The target was a stress-response A/B barrel domain-containing protein from leotiomyceta, possibly a single domain of it.

Target sequence: MPITRVTLFKVPEEEHRQQLLAMYKTMAQDALKDGKPYIRSVRAGSTFDDQRRQGYTLAVVSEFDSVDDMNYYDNDCKAHANLKVVAKNVHQGVMMTFFESVTN

Starting nanobody, numbered sequentially along the chain: QVQLVESGGGLVQPGGSLRLSCAASGFDIEFFQKYWVRQAPGKGPEWLSHMSNSGRTIKYTDSVKGRFTISRDNAKNTLYLQMNSLKPDDTAVYYCVARDSWFPDLEYWGQGTQVTVSS

Computed backbone of the complex, before any changes:
């Protein structure tokens, strides 16, 4: 079953947001499982300056074909490991959740 | 309520085998990094084995490599440690540990099971 994952970051500095977004821009191509791309899609962007964002300045929506692929992404994927090194140095908070969509 | 419960410890002769189990409740072990840790009397904790969320990455410390095998059954929400060729130096309390990659405060420990290797 496909998995939709939402990740929100509190990243106050524009330079750091652009660094993470550059990594997300190519994540679907760079992330490999057994030498092949495995992430169904990645959409990422800086959030609009809306008071409801509560400090979450960067949003990512990713899709995986399965829980197994998402679990691989979490701690077996080199491309994601490189991103996490950067994210840990620049974020002031993260929220992550994942679900099977009831819609298209 | 989150809980990890180890079982399968006991007294065994040198060269023997034991299989430890770690039953998880209140969370799905599938989404956590999984570890076995032991603590011998008068010594600090030794992190023996690690398994990634997917089970694809598995690591062992040198002292147990080739003798111990970590495995899990996601349907039973249970982690295992097969221990072969046991030595007196393996005598310790054995703990299972579940740890998250993003949320360092999400780290759960069992209460431990005693393994004693003696003639």
């Amino acid at each position: 079953m496909p998995i939709t994952r939402v990740t929100l970051f509190k990243v106050p500095e524009e330079e750091h947001r652009q660094q993470l977004l550059a990594m997300y821009k190519t994540m679907a191509q760079d992330a490999l499982k057994d030498g092949k791309p495995y992430i169904r899609s990645v959409r990422a962007g800086s959030t609009f300056d809306d008071q409801r964002r509560q400090g979450y300045t960067l949003a990512v929506v990713s899709e995986f074909d399965s829980v197994d692929d998402m679990n691989y992404y979490d701690n077996d994927c080199k491309a994601h490991a490189n991103l996490k090194v950067v994210a840990k140095n620049v974020h002031q908070g993260v929220m992550m959740t994942f679900f099977e969509s009831v819609t298209n | 309520q989150v809980q990890l419960v180890e079982s399968g410890g006991g007294l065994v002769q040198p060269g023997g085998s034991l299989r430890l189990s770690c039953a998880a409740s209140g969370f799905d072990i599938e989404f956590f990094q999984k570890y076995w840790v032991r603590q011998a009397p008068g010594k600090g904790p030794e992190w023996l084995s690690h398994m990634s969320n997917s089970g694809r990455t598995i690591k062992y410390t040198d002292s147990v490599k080739g003798r111990f095998t970590i495995s899990r059954d996601n349907a039973k929400n249970t982690l295992y440690l097969q221990m072969n060729s046991l030595k007196p130096d393996d005598t310790a309390v054995y703990y299972c540990v579940a740890r998250d990659s993003w949320f360092p405060d999400l780290e759960y420990w069992g209460q431990g099971t005693q393994v004693t290797v003696s003639s």

All structures and binding outcomes described here came from computational prediction, and none was measured.

In the first round, R56→Y in the binder's CDR2 pushed predicted binding upward. The arginine had formed a salt bridge with target D34 and rested against target Y72. The tyrosine hydrogen-bonded to D34 instead and packed against D34, Y72 and D76, while binder E30 and S54 gained contacts with target N71 and Y72, respectively. Broader packing apparently outweighed the lost charge pair, and this design became the baseline.

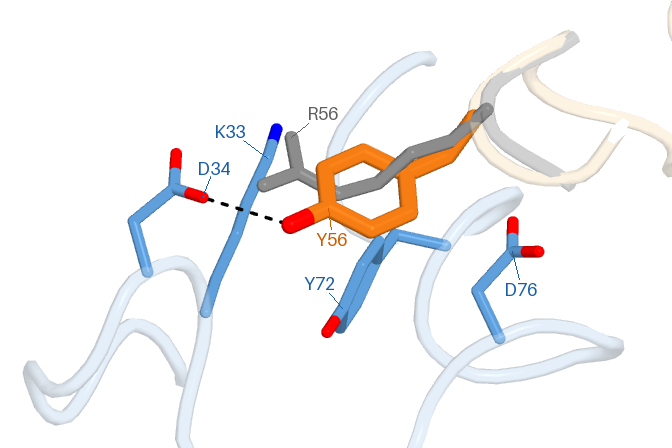
R56→Y beside target K33, D34, Y72 and D76, with the old side chain gray, the new one orange and target residues blue. Throughout, dashed lines are the polar contacts of just the one model drawn; only those that persist from model to model count as bonds in the text.

Carrying F31→R in CDR1, the binder was predicted to interact far more weakly than the baseline. The phenylalanine had covered target V67, M70, N71 and F98, a largely nonpolar patch spanning helix and strand. The variant could not be placed reliably, plausibly because this patch offered little to a buried charge.

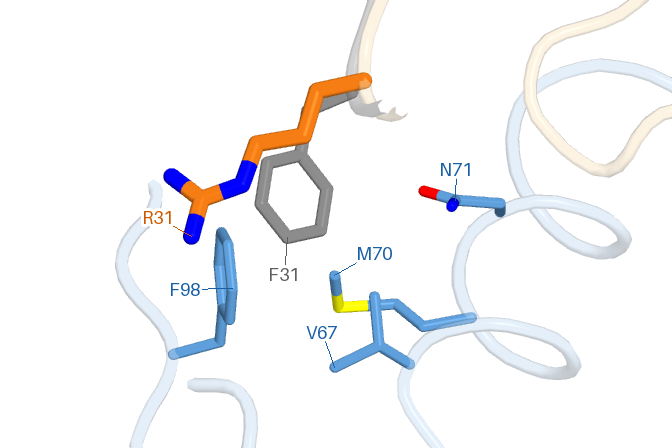
F31→R with target V67, M70, N71 and F98.

N53→V in CDR2 gave what was likely a far poorer binder. The asparagine had packed against target N71 and N75, hydrogen-bonding to N75 through both side chain and backbone. Valine has no polar side-chain group to offer this helix face, which may explain why no dependable complex emerged.

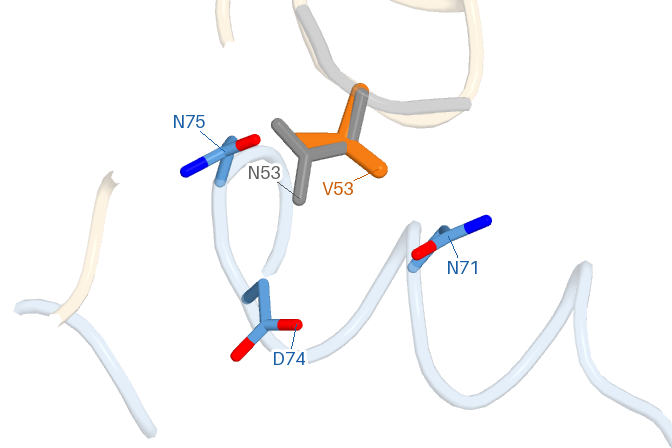
N53→V laid onto the earlier design's pose, with target N71, D74 and N75.

The CDR3 substitution F103→P drove predicted binding sharply downward. The phenylalanine had only grazed target V94, so lost contact hardly explained why the binding mode became uncertain. Proline restricts the backbone and may have displaced neighboring binder W102, which lay against target F9, K84, A87 and V94.

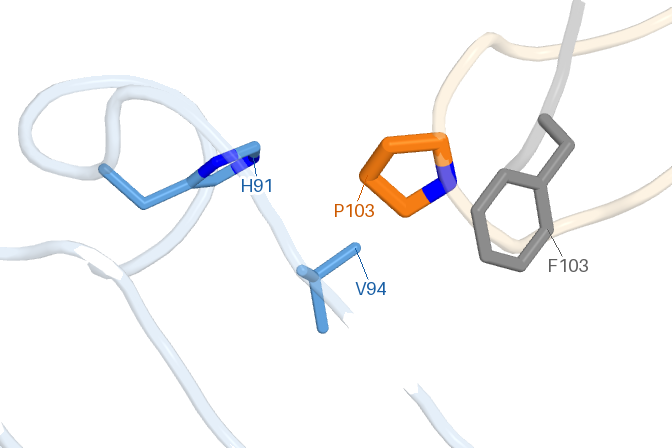
F103→P with target H91 and V94.

With Y56→K, the modelled interaction was far weaker than that of the baseline. Lysine removed the ring that had contacted target D34, Y72 and D76, and the variant had no reliable placement. Positive charge alone was an unlikely cause, since arginine had been accommodated here. Lysine may have lacked the flat packing surface that arginine and tyrosine share.

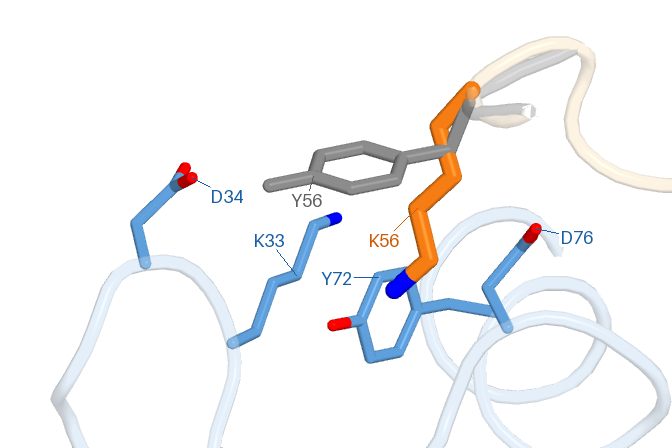
Y56→K laid onto the earlier design's pose, with target K33, D34, Y72 and D76.

Combining I29→L, E30→L, S54→T and Y56→K likely made a much poorer binder. Binder I29 had made no steady contact, E30 had reached target V67 and N71, and S54 had hydrogen-bonded to target D76. No credible complex was obtained, but lysine at position 56 had already had that effect alone, so the other substitutions could not be judged.

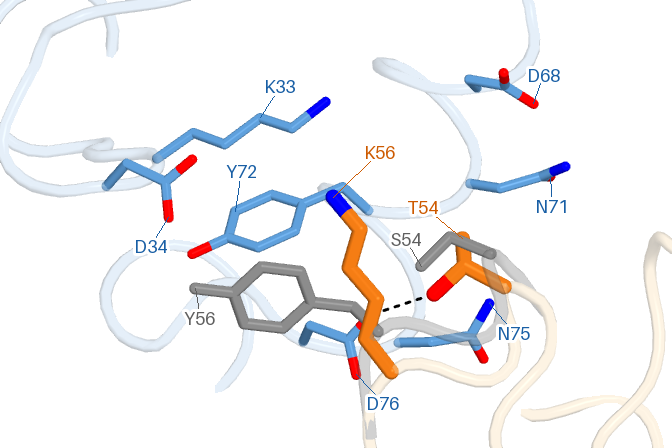
S54→T and Y56→K with target K33, D34, D68, N71, Y72, N75 and D76.

Together, F31→H, S52→L, S54→W and Y56→M sent predicted binding steeply down. Both binder serines had hydrogen-bonded to target D76, and their bulkier replacements may have crowded the helix while leaving that carboxylate short of partners. The rings at binder positions 31 and 56 were replaced too, so the unresolved docking had several possible causes.

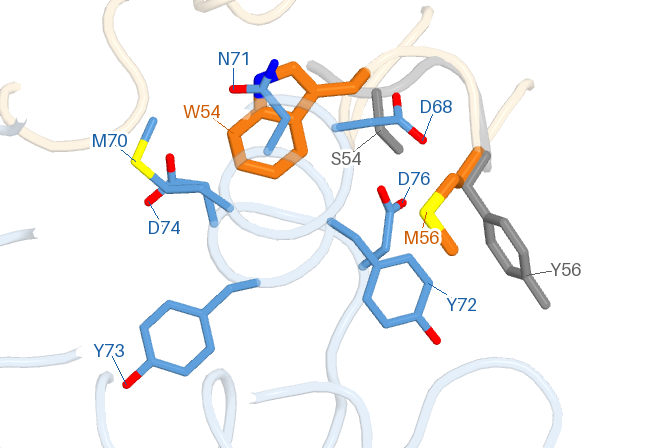
S54→W and Y56→M laid onto the earlier design's pose, with the target helix around N71, Y72 and D76.

Carrying Q33→N, S52→T and S101→D, the binder formed a stronger predicted interaction than the baseline. In CDR3, D101 exchanged the serine's hydrogen bond to target N75 for salt bridges with target K84 and K88, keeping a backbone bond to K88. Binder T52 retained the hydrogen bond to target D76 and added packing against it, whereas binder N33 only brushed N75.

Nearby, binder N53 gained a hydrogen bond to target D74 while losing its packing and backbone bond with N75, and binder F103 reached target M96. The new charge pairing was a plausible source of the gain, although it was not isolated. All three substitutions entered the baseline.

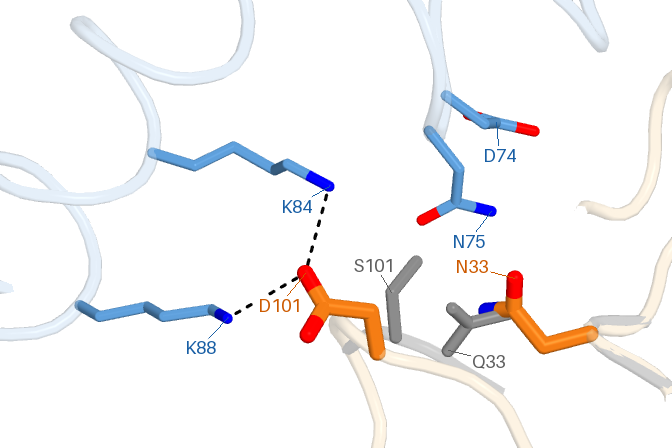
S101→D and Q33→N with target D74, N75, K84 and K88.

N33→T, N53→I and F103→S yielded a likely much poorer binder. Isoleucine could not reproduce the side-chain hydrogen bonding of N53 to target D74 and N75, and serine was probably too small to cover target V94 and M96. The model found no convincing arrangement, echoing the earlier result with valine at position 53, though the causes could not be separated.

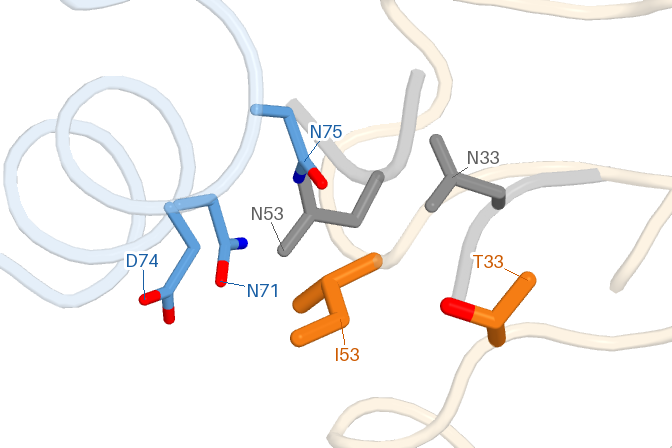
N53→I and N33→T with target N71, D74 and N75.

On its own, Y56→M pushed predicted binding downward. Methionine still packed against target Y72 but lost the hydrogen bond to D34 and the packing on D34 and D76. Binder E30 also lost its backbone bond to target N71. A flexible nonpolar chain thus seemed to supply only part of what tyrosine offered, and the baseline stood.

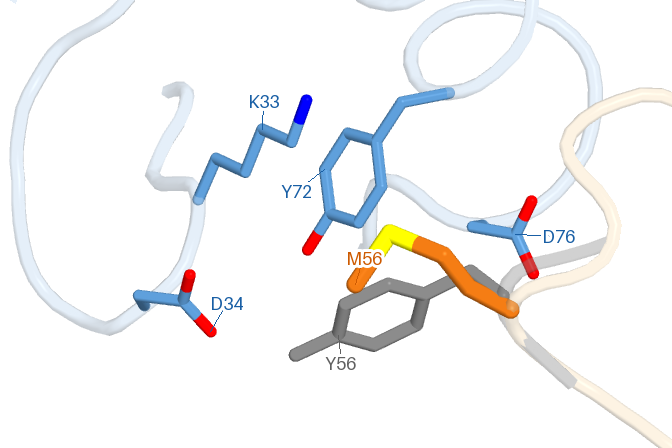
Y56→M with target K33, D34, Y72 and D76.

With S54→N, W102→D and F103→M, the computed interaction fell far below that of the baseline. Binder W102 had spanned target F9 and V94 on the strands and K84, A87 and K88 on a helix. A small, charged aspartate would be a poor filler for this site even with lysines nearby, although the other substitutions may also have contributed to the loss of a defined complex.

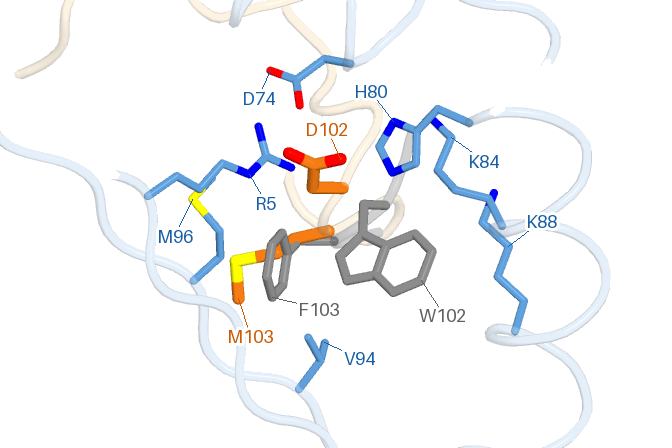
W102→D and F103→M laid onto the earlier design's pose, with target residues including K84, K88, V94 and M96.

T52→S, N53→Q and Y56→R produced what was likely a far poorer binder. The changes at positions 52 and 56 restored starting residues, giving up packing on target D76. Glutamine kept the amide at position 53 but lengthened its reach, possibly misaligning it with target D74 and N75. No trustworthy placement was available to test that inference.

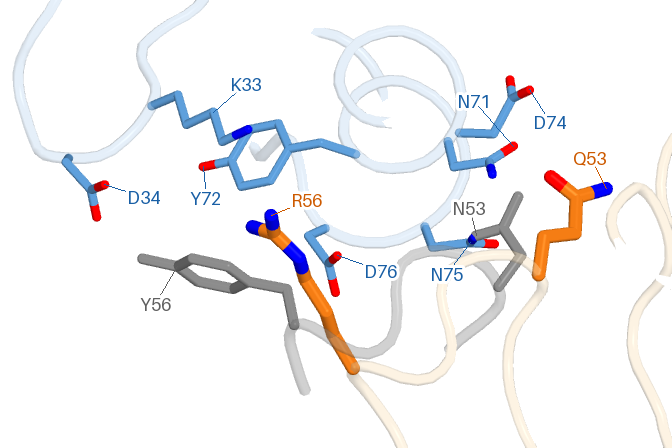
N53→Q and Y56→R with target K33, D34, N71, Y72, D74, N75 and D76.

The set F31→Y, N53→M, Y56→F and D101→I lowered predicted binding sharply. It removed the binder groups that had bonded to target D74 and N75, to D34, and to K84 and K88, and it added a hydroxyl at the nonpolar patch around target F98. Any of these changes could have left the complex as poorly defined as it was.

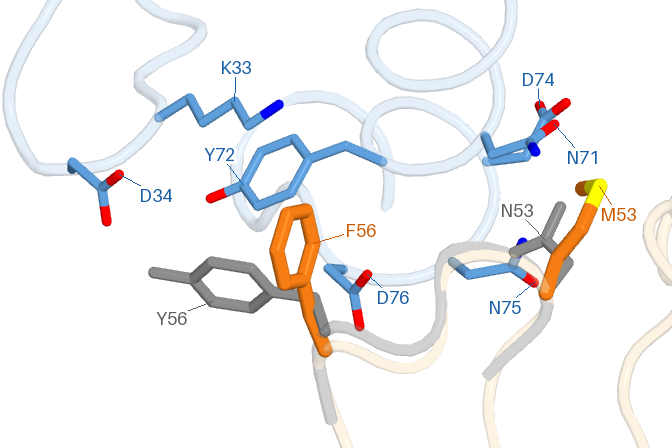
Y56→F and N53→M with target residues including D34, Y72, D74 and N75.

Bearing N33→K, S54→D, Y56→W and F103→N, the binder had a far weaker predicted interaction than the baseline. Aspartate replaced a serine that had hydrogen-bonded to target D76, inviting repulsion, and asparagine replaced the ring that had covered target V94 and M96. With the docking uncertain, the fit of the new lysine and tryptophan remained unknown.

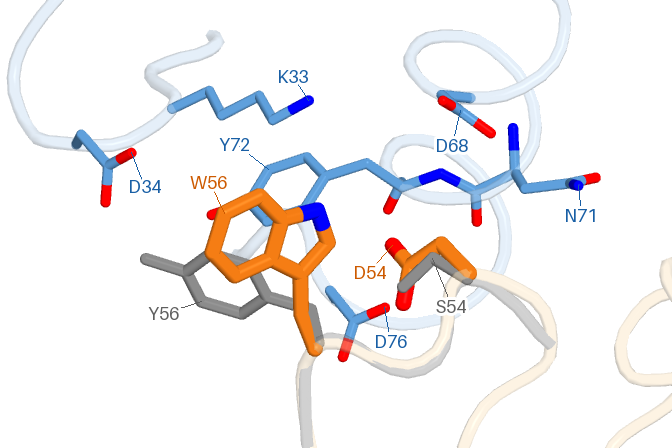
Y56→W and S54→D laid onto the earlier design's pose, with target K33, D34, D68, N71, Y72 and D76.

N33→V, N53→R, S54→K and W102→T likely made a much poorer binder, and no clear binding mode emerged. Basic residues might have suited the acidic target helix, but these long chains replaced short ones that had hydrogen-bonded closely to it. Threonine also offered far less surface than tryptophan to target F9, A87 and V94.

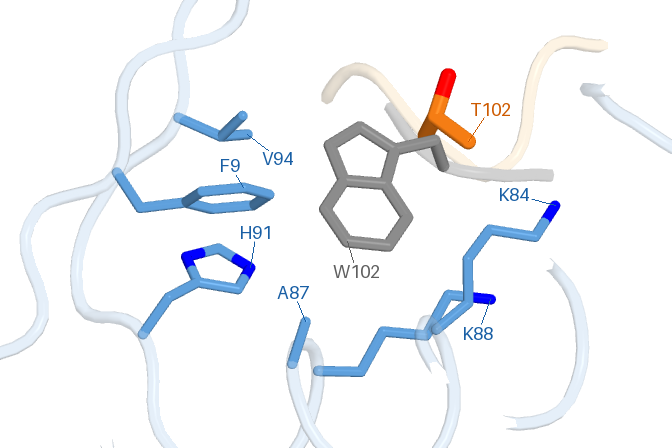
W102→T laid onto the earlier design's pose, with target F9, K84, A87, K88, H91 and V94.

Taken together, E30→V, F31→L, S54→N and Y56→H pushed predicted binding far downward. Valine removed a negative charge that had sat close to target D68, but any relief did not preserve a reliable complex. Leucine and histidine were smaller than the residues they replaced and may have packed less fully around target F98 and Y72, respectively.

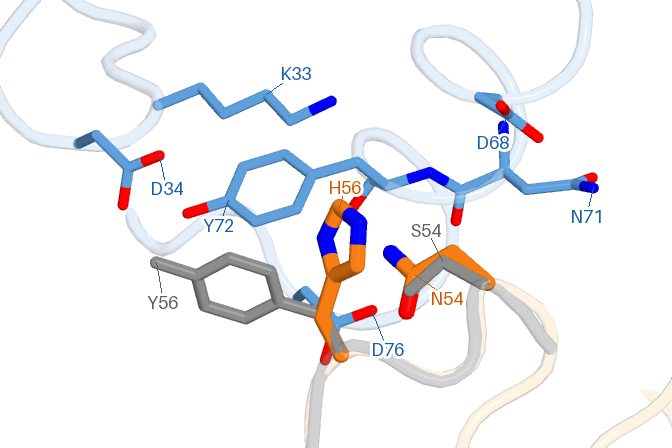
Y56→H and S54→N laid onto the earlier design's pose, with target K33, D34, D68, N71, Y72 and D76.

With I29→L, E30→F, N53→Q and D101→S, the modelled interaction was far weaker than that of the baseline. Serine gave up the salt bridges to target K84 and K88, although earlier designs had docked with it. The uncertain placement therefore cast some suspicion on glutamine at position 53, as in round 12, without excluding the CDR1 changes.

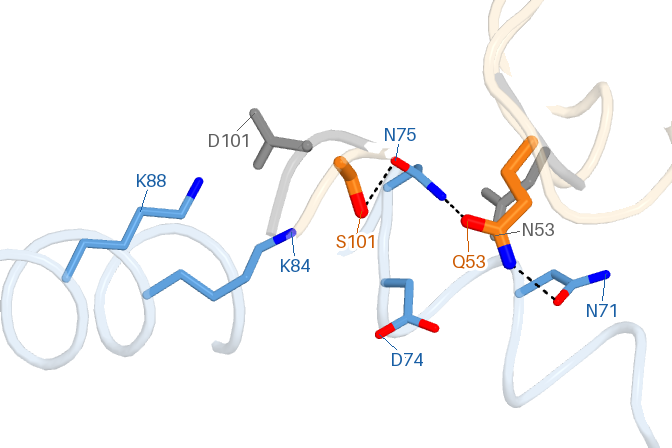
N53→Q and D101→S with target N71, D74, N75, K84 and K88.

I29→L, E30→Q, S54→G and D105→E gave a likely better binder than the baseline. Binder Q30 hydrogen-bonded to target N71 without glutamate's like charge near target D68. Glycine gave up the serine's packing and its bond to target D76, only skimming the helix. Binder Y56 shifted from target D34 to hydrogen bonds with K33 and D68, and binder D101 lost its backbone bond to target K88.

Neither binder position 29 nor 105 contacted the target steadily, before or after. Reduced repulsion and more room for Y56 were both plausible explanations, and all four substitutions were carried forward.

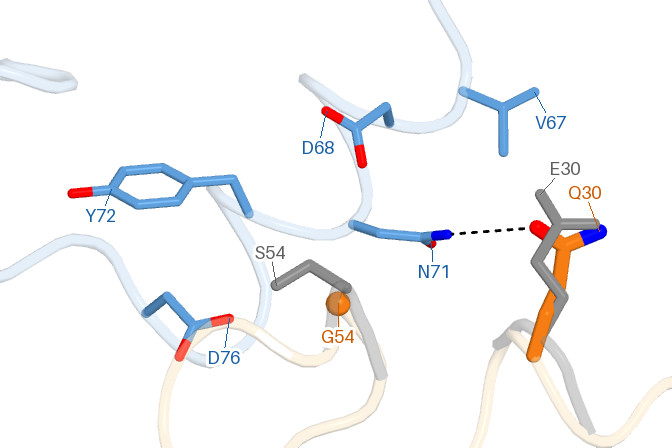
S54→G and E30→Q with target V67, D68, N71, Y72 and D76.

The substitution G54→Y drove predicted binding steeply downward. Glycine had lightly touched target D68, N71 and D76, whereas the tyrosine variant could not be docked with confidence. Only serine and glycine had appeared here in well-defined complexes, suggesting too little room for a ring.

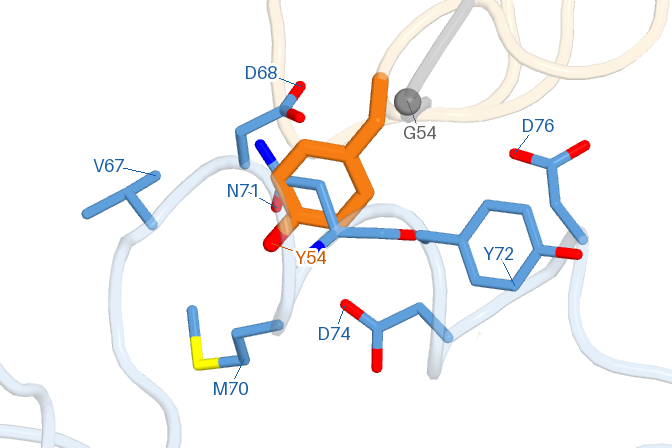
G54→Y laid onto the earlier design's pose, with the target helix around D68, N71 and D76.

The best design overall came from round 18 and carried I29→L, E30→Q, Q33→N, S52→T, S54→G, R56→Y, S101→D and D105→E. Its interface was confidently modelled, and it was predicted to bind far better than the starting nanobody.

Final sequence: QVQLVESGGGLVQPGGSLRLSCAASGFDLQFFNKYWVRQAPGKGPEWLSHMTNGGYTIKYTDSVKGRFTISRDNAKNTLYLQMNSLKPDDTAVYYCVARDDWFPELEYWGQGTQVTVSS

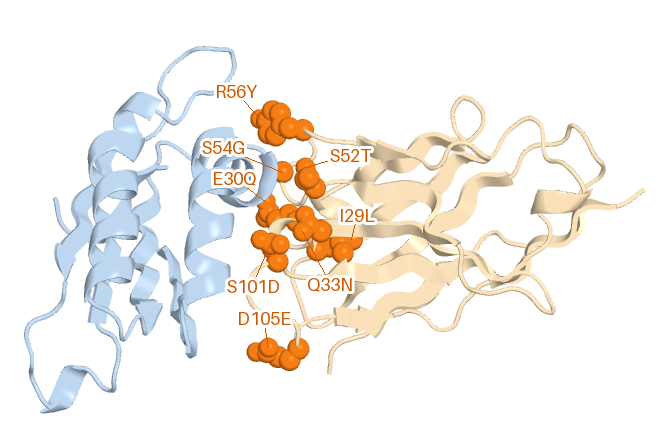
The final complex, with the target pale blue, the binder pale orange and side chains that differ from the start as orange spheres.

Overall, the predictions favored compact, neutral hydrogen-bonding residues against the target's acidic helix. Binder Q30, N33 and N53 engaged target N71, D74 and N75 between them, while binder T52 and T57 bonded to target D76. Tyrosine was the preferred residue at binder position 56, combining packing on target Y72 with hydrogen bonds to K33 and D68. Aromatic residues covered the nonpolar sites: binder F31 at target V67, M70 and F98, and binder W102 at target F9, A87 and V94, with binder F103 alongside. Aspartate at binder position 101 complemented target K84 and K88.

Tested singly, the predictions disfavored arginine at binder position 31, valine at 53, tyrosine at 54, lysine or methionine at 56, and proline at 103. Combined substitutions suggested, less firmly, keeping N53 and W102 unchanged, keeping position 54 very small and avoiding negative charge near target D68 and D76.